# Substitutions in a minibinder against TabA

The target is the toxin-antitoxin biofilm protein TabA from Eubacteriales.

Target sequence: MIMDKLEHFRYYQRCVPELWDAVRFVERVEKERLPAGRYPVGKGFAFVQEGQTRSFEEADFETHDKYLDVQILLEGSEMWEYADKADLTVKTPYDPDTDIEWLTGQGDRIQMKPGMFYLVYPTDGHKPCCHERIPSSYRKVVVKIKIDKLLHGVNTGRSGMQHRRISW

Starting binder: MVSAEEIMREDPGVRRLIEKKLRRNGVGEPRRVEVVVEEDGLVLAVETDDGPREVPVPSSEGNAEDHRAYKRLLAEARRRARRQ

Here is the predicted structure of the unmutated complex.
């Protein structure tokens, strides 16, 4: 996983060239004050979200196999939890229709501040949008970057049946 | 678009999911809620006293139980959309 200030994105462009599309979308969101909703971004999509966090206890860990998640906090506050999926226990097996697997366990709880992002790969278990005790409000962007094995050369560790040489 | 109220009446788990998403997004008492089926997910089209809003309903950012209700909502919304 990657976590940094969004302004540092150029350090990661060689690994994740599509991160540029996410940064440009965030610039558009802020300049145009785009409302909450769903938007096309590159070969993927994004959500603009506003709301309140939930407790860590109400959340399960999740992983994705078809898309990378880029979580970008614009305003307010949230925490998230990270664990390598190998250290977690599957609760609900991967569903290819929704691109999600649910897992249980414990990880590292991490505080987000406005202007920060994190990026999670298929092996990165995460609980987004949490608080320990007191709910917080947030405005954020979640970008889904489509995984294309021809461009990334990355083996996700899942069965290749869903990720065969896909060019979308 | 598909009426969320009709689906919510028939499926208490879906009702709980939608009410939770609305509440977390600061939508207290909507005048109307419709489900918009998109290729890769759902959006709630919500009519409020301050005008229309959209509330994204990602499959993520929940737990396994909410996700099961999400899948039922998606299937039912797709079924009803095909009849139109």

All structures and effects of sequence changes described here are inferred from computational predictions, not measured.

## Step 1: Lys21→Tyr

Lys21, in the binder's second helix, has no lasting contact with the target. What does an aromatic ring do here?

The variant ranks lower, so the starting binder remains the working design. Tyr21 finds no steady partner either. Contacts shift elsewhere, including a lost backbone hydrogen bond between binder Arg24 and target Gln52, so the effect may be indirect.

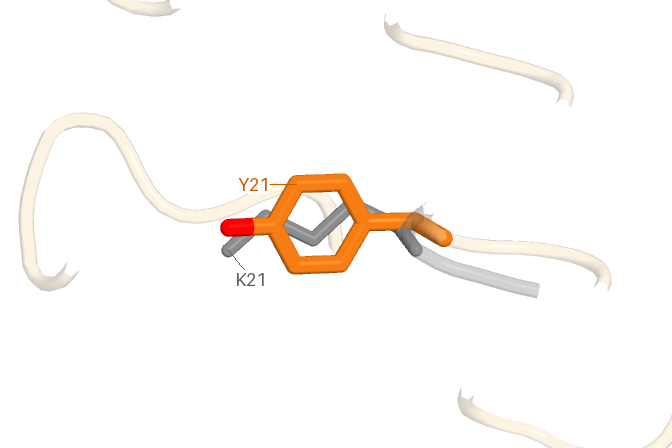
Lys21→Tyr, with no target residue near enough to draw; close-ups show the old side chain in gray, the new in orange and target residues in blue. Here and below, any dashes link polar atoms that lie close in one sampled model; some don't hold up in repeat predictions, and the text doesn't count them.

## Step 2: Val43→Leu and Ser59→Ala

Binder Val43, in the second strand, grazes target Arg38. Loop residue Ser59 rests on target Thr98 and hydrogen-bonds to its backbone. How does a more hydrophobic pair fare?

Predicted affinity rises, and both substitutions enter the working design. Leu43 remains peripheral, while Ala59 keeps the packing without the hydrogen bond. Binder His67 and Lys71 now pack against target Asp95, though contacts with target Phe45 and Ile100 disappear. The third helix may sit better, but neither substitution can be credited alone.

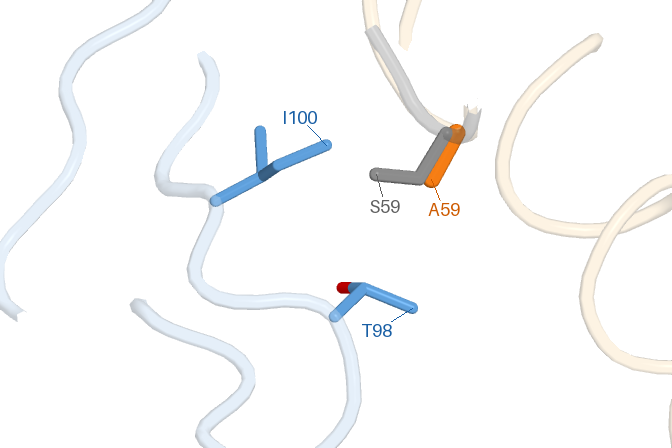
Ser59→Ala beside target Thr98 and Ile100.

## Step 3: Pro56→Leu

Pro56, in the binder's third strand, lies against target Gly37 and Phe47. What follows from opening its ring into a branched chain?

The design scores above its predecessor, and Leu56 is carried forward. It still touches Gly37, but both it and binder Pro58 lose Phe47, so the contacts do not explain the gain. Leucine may simply suit a strand better than proline.

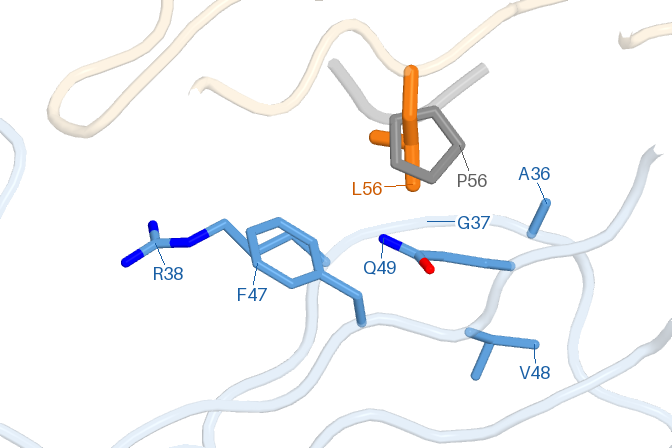
Pro56→Leu with target Gly37, Phe47 and their neighbors.

## Step 4: Ala64→Arg

In the binder's third helix, Ala64 nestles against target Lys91 and Trp102, its backbone hydrogen-bonded to target Asp60. Could arginine reach that aspartate too?

This is expected to be a far weaker binder, and Ala64 stays. The model cannot place the variant reliably. Arginine is probably too large for the site, and would bring positive charge near Lys91.

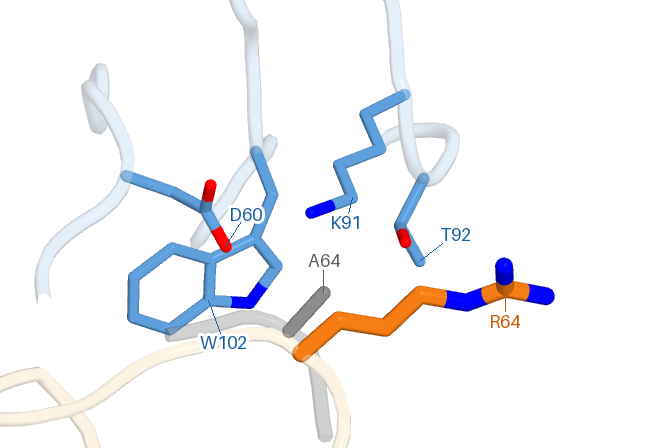
Ala64→Arg among target Asp60, Lys91, Thr92 and Trp102.

## Step 5: Arg68→Glu

Further along that helix, Arg68 only brushes target Thr92. Does reversing its charge matter?

Predicted affinity hardly moves, and the working design keeps arginine. Glu68 is just as marginal, suggesting that the target is largely indifferent to charge here.

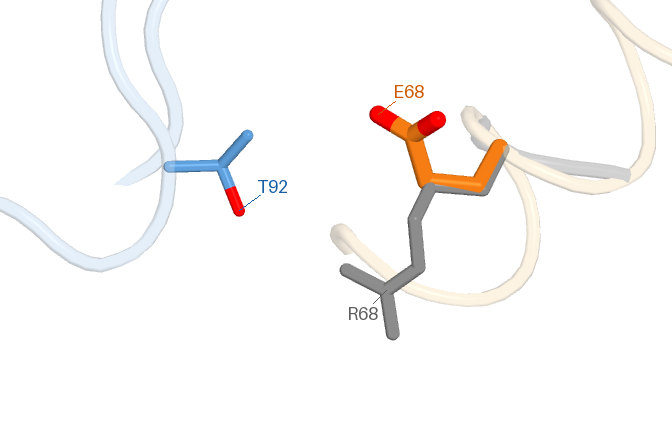
Arg68→Glu near target Thr92.

## Step 6: Glu61→His

Binder loop residue Glu61 forms a salt bridge with target Lys140, hydrogen-bonds to Gln71 and packs against Pro128. Its backbone bonds to target Arg54 and Glu62. Can histidine stand in?

The two rank about level, and Glu61 is retained. His61 loses the salt bridge, keeps the other contacts and adds a hydrogen bond to target Gln49, which may compensate.

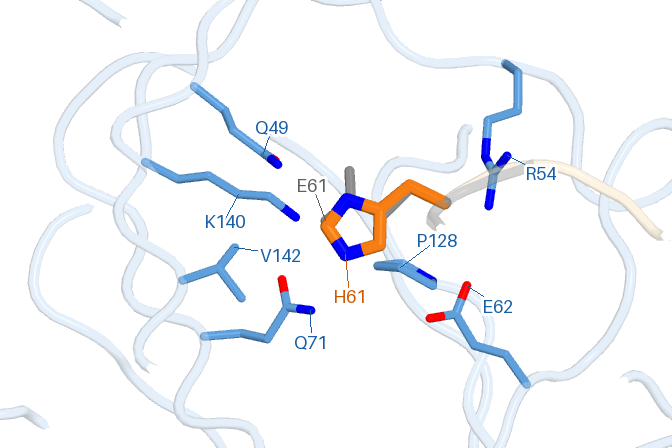
Glu61→His with target Gln49, Arg54, Glu62, Gln71, Pro128 and Lys140.

## Step 7: His67→Tyr

His67, in the binder's third helix, packs against target Asp95, Thr98 and Trp102 and hydrogen-bonds to the latter two. What happens with a larger ring?

Tyrosine is predicted to impair binding and is not adopted. It hydrogen-bonds to Asp95 and Thr98, but loses the bond to Trp102 and the packing on Asp95. Histidine's compact ring, able to donate and accept hydrogen bonds, seems the closer fit.

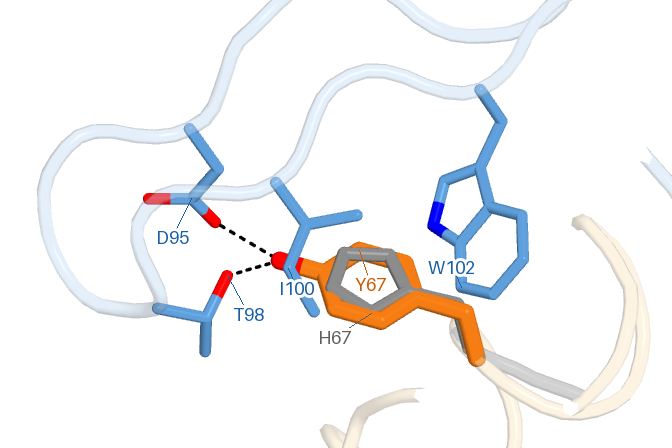
His67→Tyr with target Asp95, Thr98, Ile100 and Trp102.

## Step 8: Asp40→Val

Asp40, in a binder loop, leans on target Arg38 and forms a salt bridge with it. How does a hydrophobic replacement compare?

It scores about the same, leaving the working design unchanged. Val40 packs against Arg38 and target Phe45, perhaps making up for the lost charge pairing.

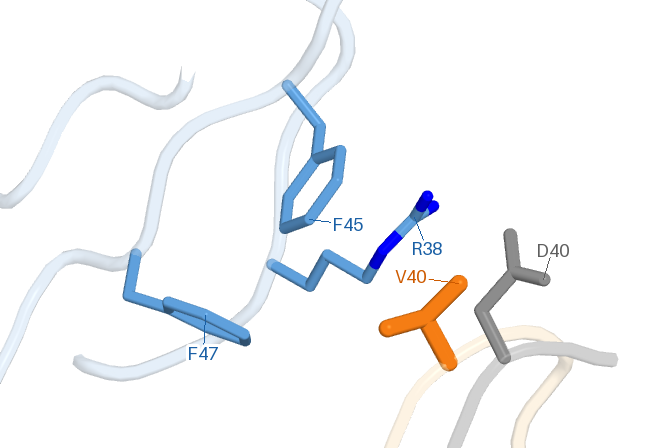
Asp40→Val beside target Arg38, Phe45 and Phe47.

## Step 9: Lys21→Tyr and Arg68→Glu

Binder Lys21 still lacks a steady partner, and Arg68 just skims target Thr92. How do these substitutions behave together?

The pair ranks lower and is dropped. Neither new residue gains a contact, while binder Leu56 and Ala59 lose their packing on target Gly37 and Thr98. Steps 1 and 5 point to Tyr21 as the likelier cause.

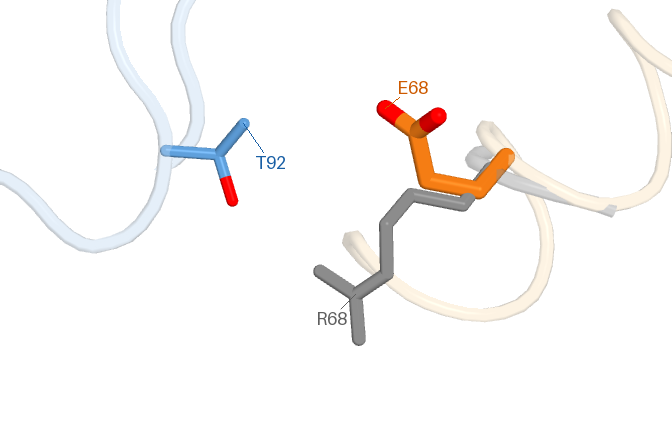
Arg68→Glu next to target Thr92.

## Step 10: Gly41→Ala and Glu61→His

Gly41, in the binder's second strand, has no regular target contact, whereas Glu61 sits among target Gln71, Pro128 and Lys140. What does a methyl group at 41 do alongside histidine at 61?

Predicted binding is essentially unchanged, and neither is kept. Ala41 reaches target Arg38, and His61 repeats its earlier contacts while also touching target Cys129. Extra contacts need not bring a better rank.

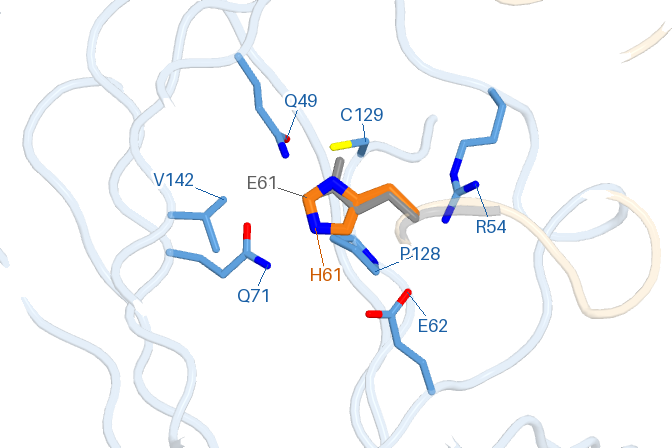
Glu61→His with target Gln49, Gln71, Pro128, Cys129 and nearby residues.

## Step 11: Asp40→Asn and Ala59→Gln

Binder Asp40 pairs with target Arg38, and Ala59 rests on target Thr98. How do amides serve at these loop positions?

Predicted affinity falls, so both are set aside. Asn40 touches Arg38 without a salt bridge, and Gln59 extends to target Ile100. Binder His67 and Lys71 stop packing against target Asp95. Glutamine may crowd the third helix, but the two effects cannot be separated.

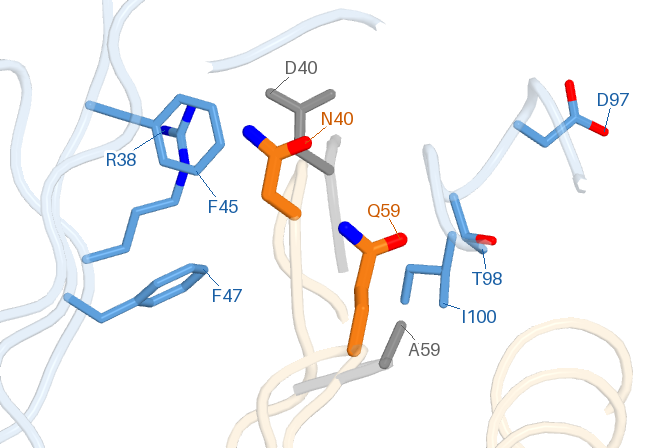
Ala59→Gln and Asp40→Asn with target Arg38, Phe45, Thr98 and Ile100.

## Step 12: Asp40→Gly and Glu61→Gln

Binder Asp40 and Glu61 form salt bridges with target Arg38 and Lys140, respectively. What if both become neutral?

The variant scores far below the working design and is discarded. It docks differently, with Gly40 bonded backbone to backbone with target Thr98, and Gln61 only grazing the target around Arg54 and Asp60. Each salt bridge was dispensable alone, so the cause could be their joint loss, glycine's flexibility or a poor fit of glutamine.

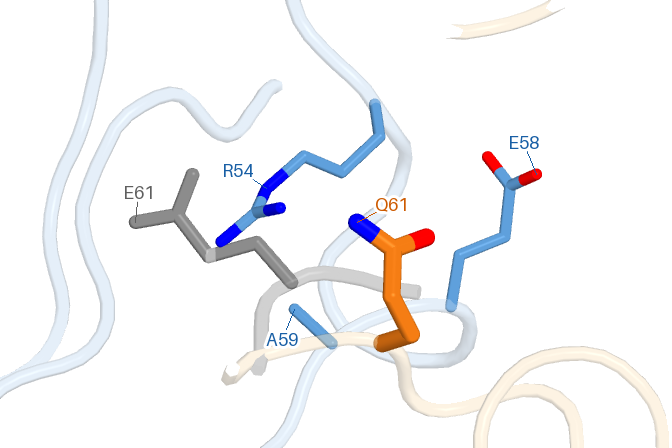
Glu61→Gln near target Arg54, Glu58 and Ala59, with the old binder laid onto the new pose.

## Step 13: Asn63→Gln and Arg68→Met

Binder loop residue Asn63 hydrogen-bonds to the backbone of target Glu58 and packs against Asp60, while Arg68 lies at the fringe by target Thr92. How do a longer amide and a nonpolar chain fare?

Predicted affinity drops sharply, and the working design stands. The binder adopts another pose, where Gln63 bonds to the backbone of target Thr53 and Met68 has no steady partner. Since position 68 tolerated glutamate, suspicion falls on the extra length at 63, though it was not tested alone.

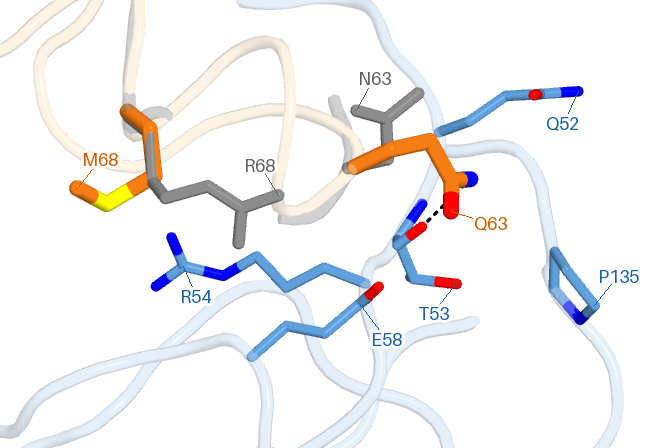
Asn63→Gln and Arg68→Met with target Thr53, Glu58 and neighbors, the old binder laid onto the new pose.

## Step 14: Lys71→Glu

Lys71, in the binder's third helix, packs against target Asp95 and forms a salt bridge with it. What does charge reversal do here?

It ranks far lower, and lysine stays. Glu71 places negative charge beside Asp95, probably turning attraction into repulsion.

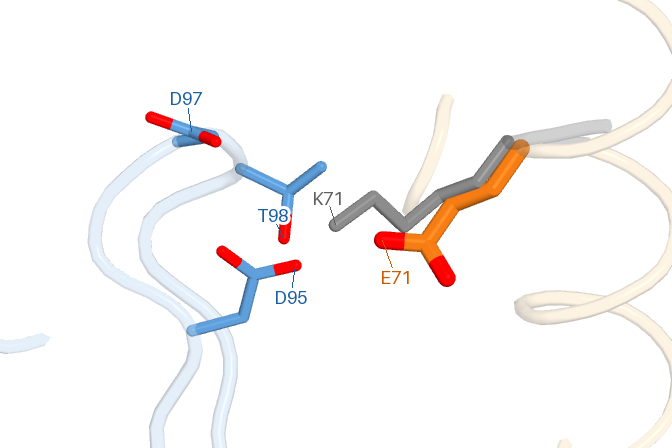
Lys71→Glu with target Asp95, Asp97 and Thr98.

## Step 15: Pro58→Ala

Binder loop residue Pro58 makes only glancing contact with target Gln49. Does its rigidity matter?

The rank changes little, and proline is kept. Ala58 has no lasting contact, and binder Leu56 slips off target Gly37, suggesting that neither contact contributes much.

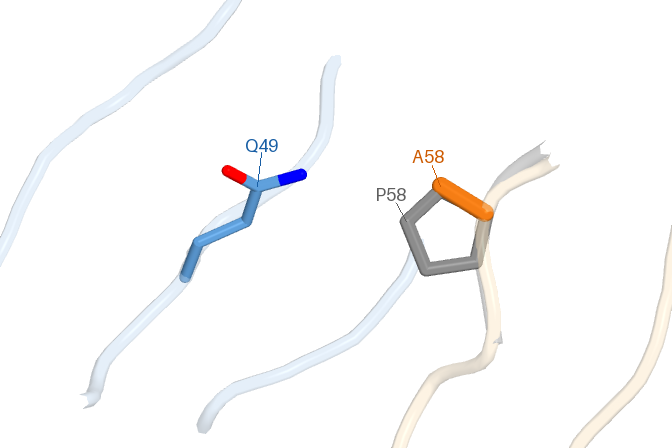
Pro58→Ala near target Gln49.

## What TabA wants from a binder

The best design comes from step 3 and carries Val43→Leu, Pro56→Leu and Ser59→Ala. It ranks far above the start, with a confidently predicted interface.

Final binder: MVSAEEIMREDPGVRRLIEKKLRRNGVGEPRRVEVVVEEDGLLLAVETDDGPREVLVPASEGNAEDHRAYKRLLAEARRRARRQ

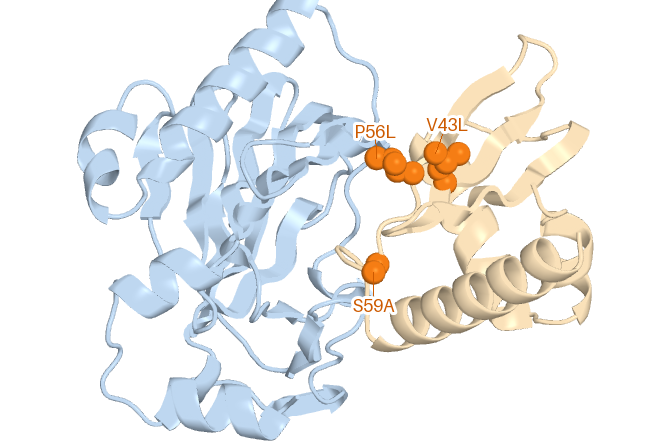
The final complex, with the target pale blue, the binder pale orange and side chains that differ from the start as orange spheres.

The binder's loop and helix spanning residues 59 to 71 carry most of the modelled interface. The predictions favor a small residue at 64 against target Lys91 and Trp102, histidine at 67 against Thr98 and Trp102, and a positive charge at 71 opposite Asp95. Position 61 accepts glutamate or histidine, both of which hydrogen-bond to target Gln71. Leucine is preferred to proline at 56. Alanine at 59, leucine at 43 and asparagine at 63 are supported only by paired substitutions.

Binder positions 40, 58 and 68 tolerate valine, alanine and glutamate, respectively, without predicted gain. The predictions argue most strongly against arginine at 64, glutamate at 71 and the two pairs that changed the pose, Gly40 with Gln61 and Gln63 with Met68. They also disfavor Asn40 with Gln59, and tyrosine at 67 or 21, even though position 21 has no steady hold on the target.